# Fitting a nanobody to the helix and strand of a barstar-domain protein

A surface that mixes hydrophobic side chains with charged ones poses a problem: a binder must cover the former without stranding the latter away from water or a polar partner. This site, on a barstar (barnase inhibitor) domain-containing protein from Actinomycetes, spread such a mixture across a helix, a loop and a strand. All structures and binding effects described here were computed, and none was measured.

Target sequence: MSGPRGRVEVVGEGDLLEAVEAADGGDVRVYSISTAGRSDRRGFFDAVRESLPLDPPLAGSRSWDALADSLWGGINSLGGPSVLIIWRGSAGFRELSPDEYGMACDVLNDVAESLGDPAATAGDPKNVTVFIVQD

Starting nanobody: QVQLQESGGGLEQPGGSLRLSCATSGVSGGFLPMGWYRQAPGKQRELVATFLSEPGPIYADFVEGRFTISRDNAKNTVYLQMNGLRPEDTAVYYCHALLIDSEDNLATSYWGQGTQVTVSS

Predicted structure:
């Protein structure tokens, strides 16, 4: 079963704070999503719509490609070189829908890696990191 | 303009106690954690304690239960109660706050000027 890797990491609260501190001196935008009380794909898509920048807006909950495209567009349009996404309350989703949890992690990683690629971003890459806070 | 002001440092004997205070001004909300870092001469700055309402305060391992961080939200002030002081606690102690703007999510770190703690036998 695939899980967090690359730019998607599982961390404790102390590691999270150290990572944000290490980015001091550069502009970092911090977003939080919560899937607490939500255990499936729709719940994850709802969490993303509620809290993350999306361009174009994301209407459905069926297409991981649509989510990836909207999130990439939303983050790419932000100013500044760095974005941190903090994901809380992931345990229920991981335990009850592990295949879709794996897809969510893969999509987040793929978007983050693409946003870090100068070729994909016309020379304006961003350092995007996703921290899954250990429950 | 956000400002952090530390106070309460000083000279103590091993086993003694000090209480550090960090008052904030220029902000009415949007803070995430506030905490304490320290820097001894020739060393890198290191986390001592940070206040989180969830899951609760976090302490560096070297604290070993000797320090307690607390917050008075009515006064926008964070405290570090330091007991069982040791010579290796000698450092400048800095208050730190992270502000996340509610409109653009931009995070900004703010640091105080520091307060000296010296523990000598």
């Amino acid at each position: 079963m695939s899980g967090p890797r690359g730019r998607v990491e599982v961390v404790g609260e102390g590691d999270l704070l150290e990572a944000v501190e290490a980015a001091d001196g550069g502009d970092v935008r911090v977003y939080s999503i919560s899937t607490a009380g939500r255990s499936d794909r729709r719940g994850f898509f709802d969490a993303v719509r509620e809290s993350l920048p999306l361009d174009p807006p994301l209407a459905g909950s069926r297409s991981w490609d649509a989510l990836a495209d909207s999130l990439w567009g939303g983050i790419n349009s932000l100013g500044g070189p760095s974005v941190l996404i903090i994901w809380r309350g992931s345990a229920g989703f991981r335990e009850l829908s592990p295949d879709e949890y794996g897809m969510a992690c893969d999509v987040l990683n793929d978007v983050a890696e693409s946003l870090g690629d100068p070729a994909a971003t016309a020379g304006d890459p961003k350092n995007v990191t996703v921290f899954i806070v250990q429950d | 303009q956000v400002q952090l002001q530390e106070s309460g440092g000083g000279l103590e004997q091993p086993g003694g106690s000090l209480r550090l205070s960090c008052a904030t001004s220029g902000v009415s909300g949007g803070f995430l954690p506030m905490g304490w870092y320290r820097q001894a001469p020739g060393k890198q700055r290191e986390l001592v304690a940070t206040f989180l309402s969830e899951p609760g305060p976090i302490y560096a391992d070297f604290v070993e239960g000797r320090f307690t961080i607390s917050r008075d939200n009515a006064k926008n002030t964070v405290y570090l109660q330091m007991n069982g002081l040791r010579p290796e606690d000698t450092a400048v102690y800095y208050c730190h706050a992270l502000l996340i703007d509610s409109e653009d999510n931009l995070a900004t770190s703010y640091w105080g000027q520091g307060t000296q703690v010296t523990v000598s036998s």

Residues are numbered sequentially along each chain, without an antibody numbering scheme. Initially, the nanobody's CDR2 loop rested on target helix residues Glu13, Gly14 and Leu17, while CDR3 reached from target Val20 and Asp24 to the strand at Val28 through Tyr31. Each candidate was compared with the parent sequence, the best design at that point.

## D104T

D104T left predicted binding about the same. Threonine gave up the salt bridge to target Arg29 but retained a backbone hydrogen bond, suggesting that the charge pair contributed little. The parent sequence kept aspartate.

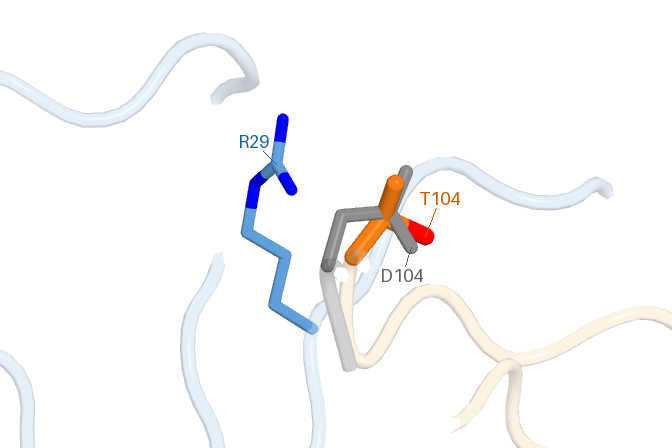
D104T beside target Arg29, with the old side chain gray, the new one orange and the target blue. Each close-up shows one of several predicted models, with close polar atoms joined by dashes; the text goes by what most predictions agree on, which may be fewer bonds.

## L98F

L98F ranked better and was carried forward. Leucine in this CDR3 position had touched target Val20; phenylalanine also reached Glu21 and Asp24, so broader coverage probably helped. The nanobody shifted, gaining a backbone hydrogen bond from its Ser109 to target Asp24, while its Tyr37 and Ala107 lost contacts with target Glu21 and Val28, respectively.

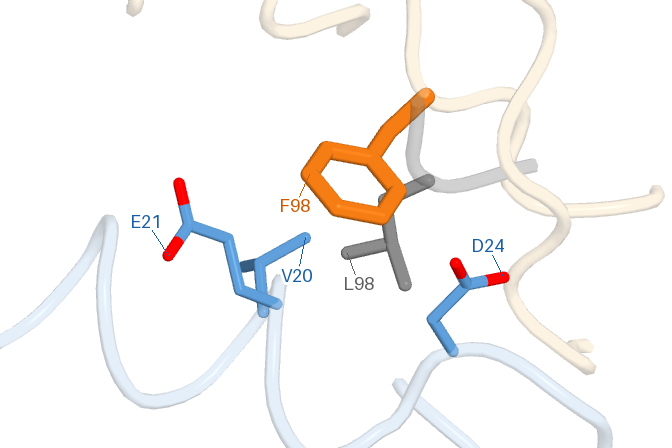
L98F with target Val20, Glu21 and Asp24.

## F31I, I100L and D104E

Together, F31I, I100L and D104E were strongly disfavored by the calculation and dropped. In the parent sequence, these positions had grazed target Arg88, rested against Val30 and hydrogen-bonded to Arg29, respectively. The candidate could not be placed reliably, leaving the cause unresolved.

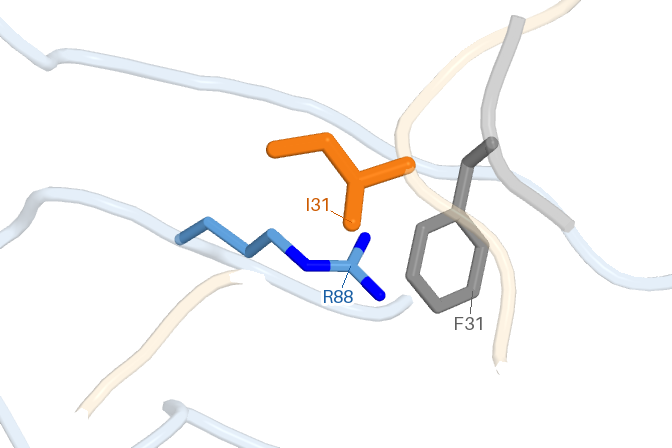
F31I near target Arg88.

## L52I, N105Y and A107L

The combination of L52I, N105Y and A107L was predicted to improve binding and became the parent sequence. Binder Ile52 exchanged target Glu13 for Leu17 while keeping Leu16. Binder Tyr105 added packing against target Arg29, retaining Tyr31 and the backbone pairing with Val30 but losing asparagine's extra hydrogen bond. Binder Leu107 extended from target Ala23 to Val20 and Asp24, giving up a backbone bond to Gly25. Greater nonpolar burial plausibly helped, although no single replacement could be credited.

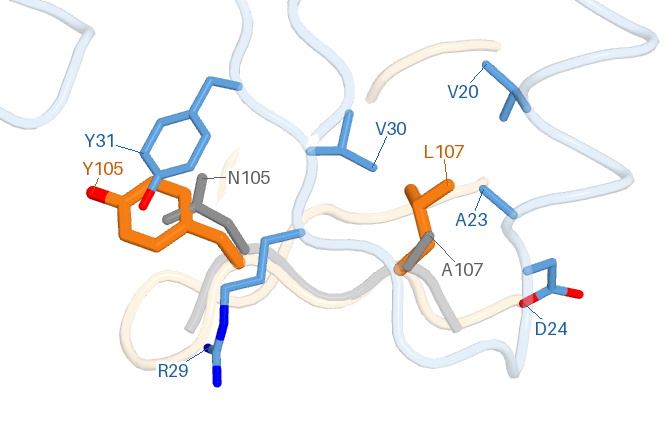
A107L and N105Y with target Val20, Ala23, Asp24, Arg29, Val30 and Tyr31.

## S53E, F98K and Y105R

For S53E, F98K and Y105R, the predicted effect was negative, and none was kept. In a shifted pose, binder Lys98 hydrogen-bonded to the helix backbone but no longer lay against target Asp24. Binder Arg105 lost packing with target Arg29, and position 53 lost its faint touch on target Arg88. The new hydrogen bonds apparently did not offset the lost packing.

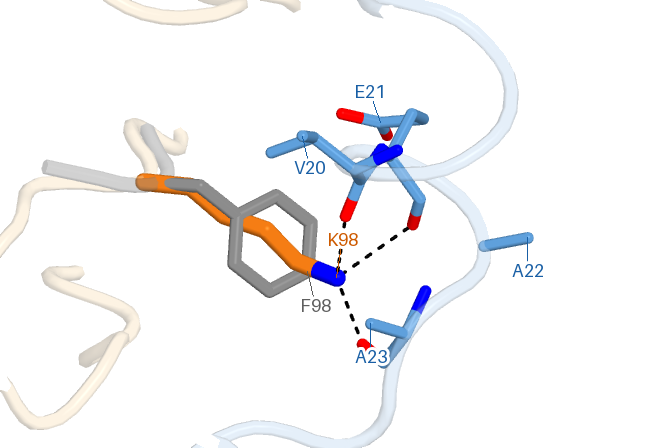
F98K with target Val20 through Ala23, the old binder overlaid on the new pose.

## Y105K

Y105K ranked level with the parent sequence, which stood. Like tyrosine, lysine lay against target Arg29 and Tyr31 and paired with the Val30 backbone. Its long hydrocarbon stem may have substituted for the ring.

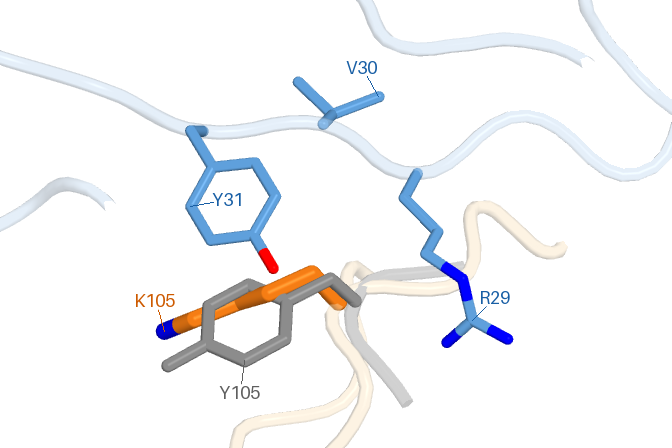
Y105K beside target Arg29, Val30 and Tyr31.

## L32G, E54A and Y105N

The candidate carrying L32G, E54A and Y105N ranked far worse and was discarded. No dependable complex emerged. Binder Leu32 had lacked a persistent target contact and Glu54 had made only marginal ones, whereas Tyr105 had lain along the strand. Glycine might have loosened CDR1, but the three effects could not be separated.

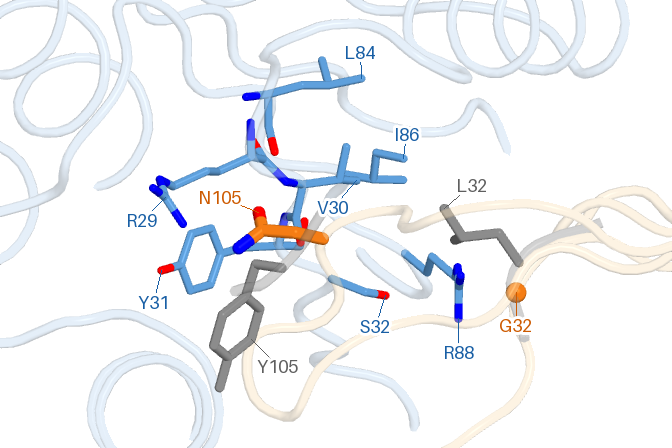
Y105N and L32G overlaid on the earlier pose, with target Arg29 through Ser32, Leu84, Ile86 and Arg88.

## D104W

D104W was neutral in the calculation and was not adopted. The backbone hydrogen bond to target Arg29 survived, although the next two binder residues each lost some packing. Tolerance of both threonine and tryptophan suggested that this position worked mainly through its backbone.

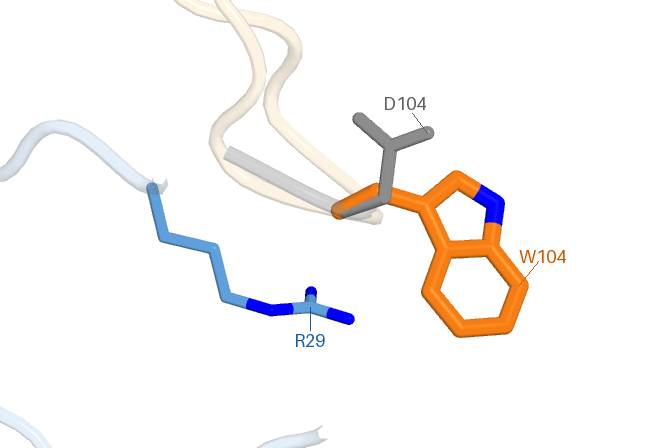
D104W next to target Arg29.

## Y105G

Y105G was predicted to impair binding, so tyrosine stayed. Glycine preserved backbone pairing with target Val30 but had no side chain to lay against Arg29 or Tyr31. That missing surface, perhaps with added loop flexibility, was the likely cost.

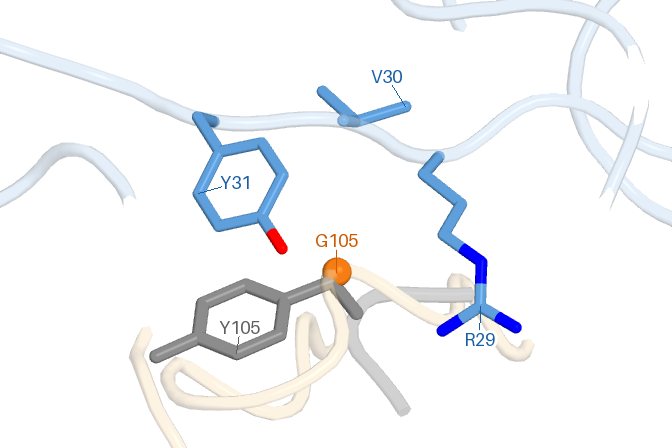
Y105G opposite target Arg29, Val30 and Tyr31.

## Y105F

With Y105F, the ranking hardly moved and the parent sequence remained. Phenylalanine kept the contacts with target Val30 and Tyr31 but lost Arg29. Read alongside lysine and glycine, this implied that covering Tyr31 mattered more than having a hydroxyl or touching Arg29.

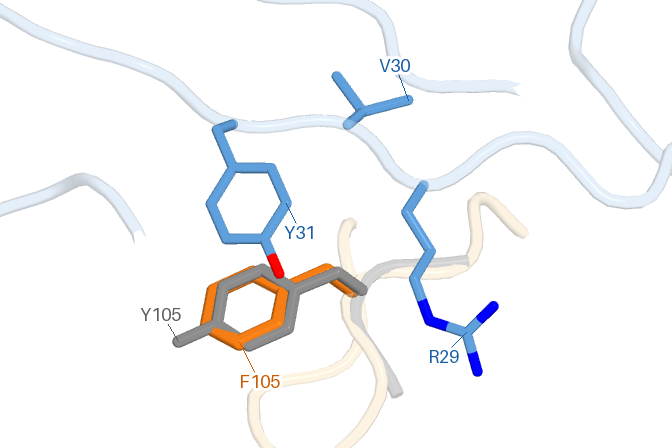
Y105F alongside target Arg29, Val30 and Tyr31.

## I52L, D104W and L106Y

I52L, D104W and L106Y together had little predicted effect and were not retained. Binder Tyr106 added a hydrogen bond to target Asp27 and packing against Val28. Binder Leu52 traded target Leu16 and Leu17 for Glu13, while position 104 kept its backbone bond. Gains and losses may have cancelled, or each may have been minor.

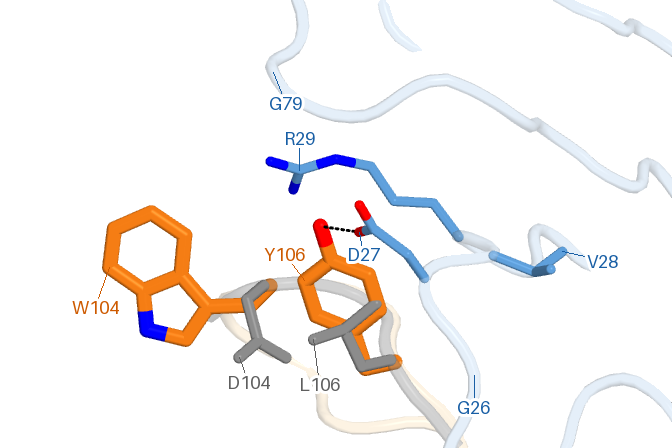
L106Y and D104W with target Gly26 through Arg29 and Gly79.

## I52T

The calculation was indifferent to I52T, and isoleucine stayed. The smaller, polar threonine lost touch with target Leu16 and Leu17, while hydrogen bonds appeared elsewhere, including one from binder Ser53 to target Glu13. Packing at position 52 therefore seemed replaceable.

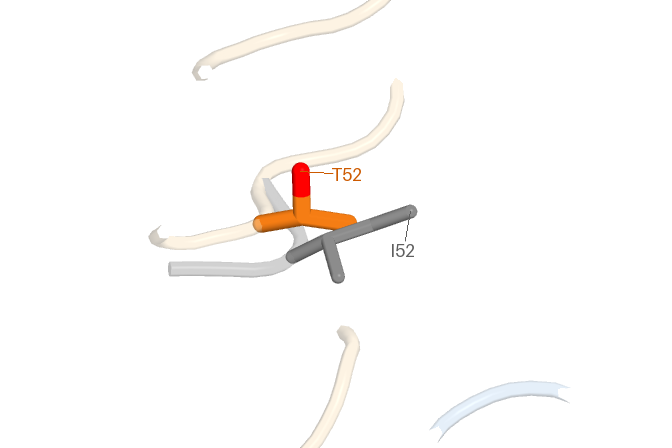
I52T with the old binder overlaid on the new pose and no target residue near enough to draw.

## S109R

S109R ranked about the same and was left behind. Arginine replaced a backbone hydrogen bond to target Asp24 with salt bridges to Glu21 and Asp24. Surface charge pairs often barely repay the cost of displacing water, which may have applied here.

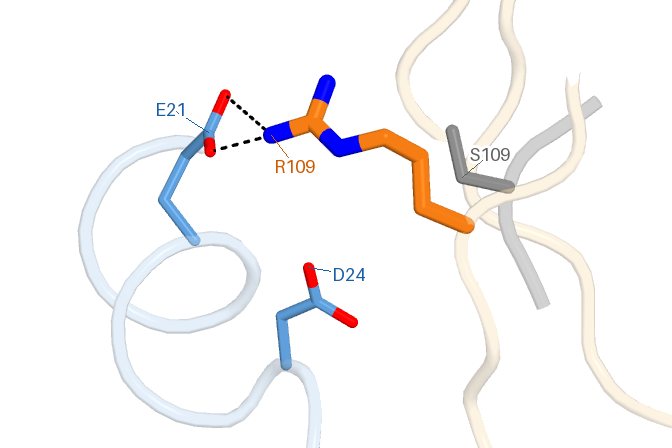
S109R with target Glu21 and Asp24.

## I100V

I100V was favored by the calculation and entered the parent sequence. Both side chains rested on target Val30, but with valine, binder Leu107 gained backbone pairing with target Val28. The shorter side chain may have let CDR3 settle against the strand, although that bond had also appeared in candidates that did not improve.

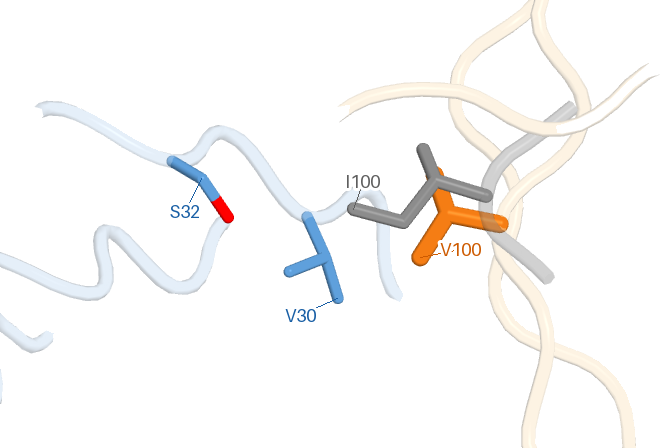
I100V near target Val30 and Ser32.

## I52M, S53V and L107M

The predicted effect of I52M, S53V and L107M was strongly negative, and all were rejected. Binder Met107 reproduced leucine's contacts, and Met52 packed against target Glu13 and Leu16 where isoleucine had by then only brushed the helix. However, binder Val53 could not make serine's hydrogen bond to target Glu13, and binder Pro33 left target Val20. Those losses might have contributed, but neither was isolated.

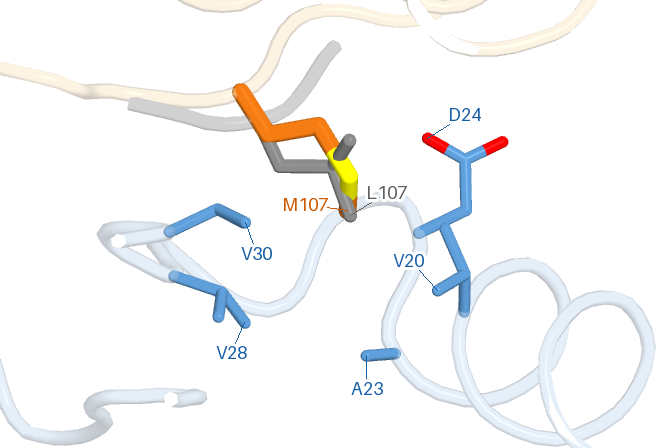
L107M among target Val20, Ala23, Asp24, Val28 and Val30.

## S53E, F98K and D104T

Combining S53E, F98K and D104T ranked far worse, leaving the parent sequence unchanged. The pose moved, and binder Lys98 formed salt bridges with target Glu21 and Asp24. Binder Glu53 lost serine's bond to target Glu13, possibly through charge repulsion. Since D104T had earlier been neutral, suspicion fell on the other two replacements, which were never tested apart.

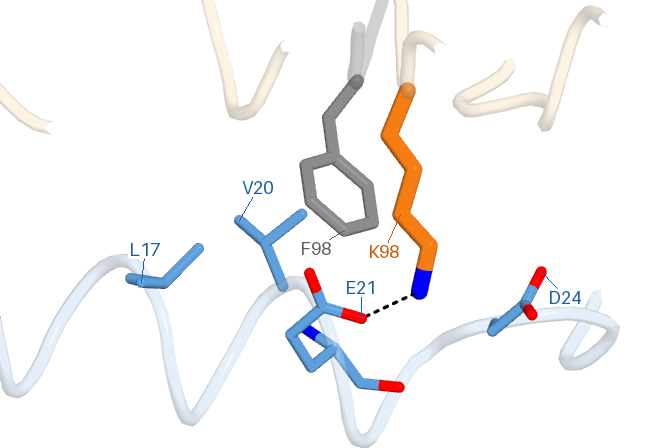
F98K with target Leu17, Val20, Glu21 and Asp24.

## F98L, L107V and T108V

F98L, L107V and T108V were jointly disfavored by the calculation and set aside. Binder Leu98 touched the same residues as phenylalanine. Binder Val107 lost target Val20 and switched its backbone pairing from Val28 to Gly25, while position 108 remained peripheral. The smaller side chains at 98 and 107 may have filled the interface less well.

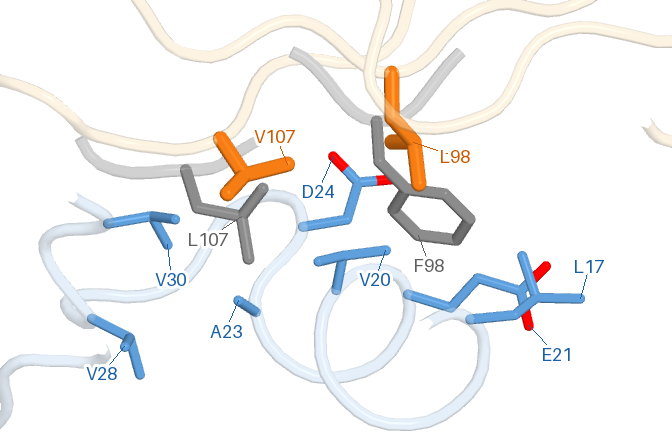
L107V and F98L with target Leu17, Val20, Glu21, Ala23, Asp24, Val28 and Val30.

## The resulting design and the target's preferences

The best design carried L52I, L98F, I100V, N105Y and A107L. It ranked far better than the starting nanobody, with a confidently predicted interface.

Final sequence: QVQLQESGGGLEQPGGSLRLSCATSGVSGGFLPMGWYRQAPGKQRELVATFISEPGPIYADFVEGRFTISRDNAKNTVYLQMNGLRPEDTAVYYCHAFLVDSEDYLLTSYWGQGTQVTVSS

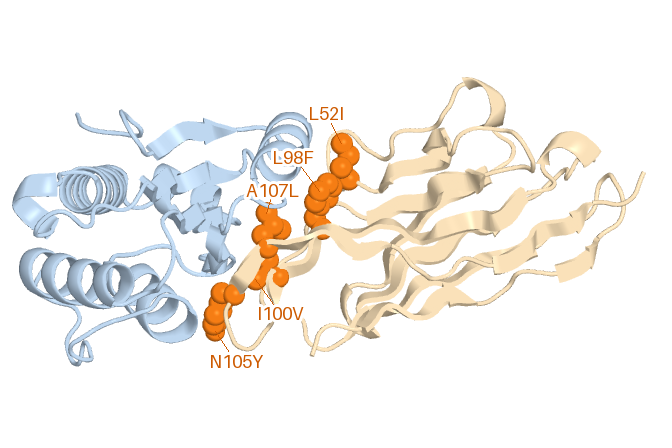
The final complex, with the target pale blue, the binder pale orange and side chains that differ from the start as orange spheres.

The predictions favored a CDR3 that combined nonpolar packing with backbone pairing along the target strand. The clearest preferences were phenylalanine at binder position 98, over target Val20, Glu21 and Asp24, and a compact valine at 100, against target Val30. Position 105 needed a side chain long enough to cover target Tyr31, whether tyrosine, phenylalanine or lysine. Leucine at 107, spanning helix and strand, and serine at 53, bonding to target Glu13, were supported only by combined replacements.

Binder positions 52, 104 and 109 tolerated change, and extra salt bridges brought no evident predicted gain. The calculations argued against glycine at 105 and, less certainly, against combinations that put lysine at 98, removed the hydroxyl at 53, shrank both 98 and 107, or altered the hydrophobic CDR1 residues at 31 and 32.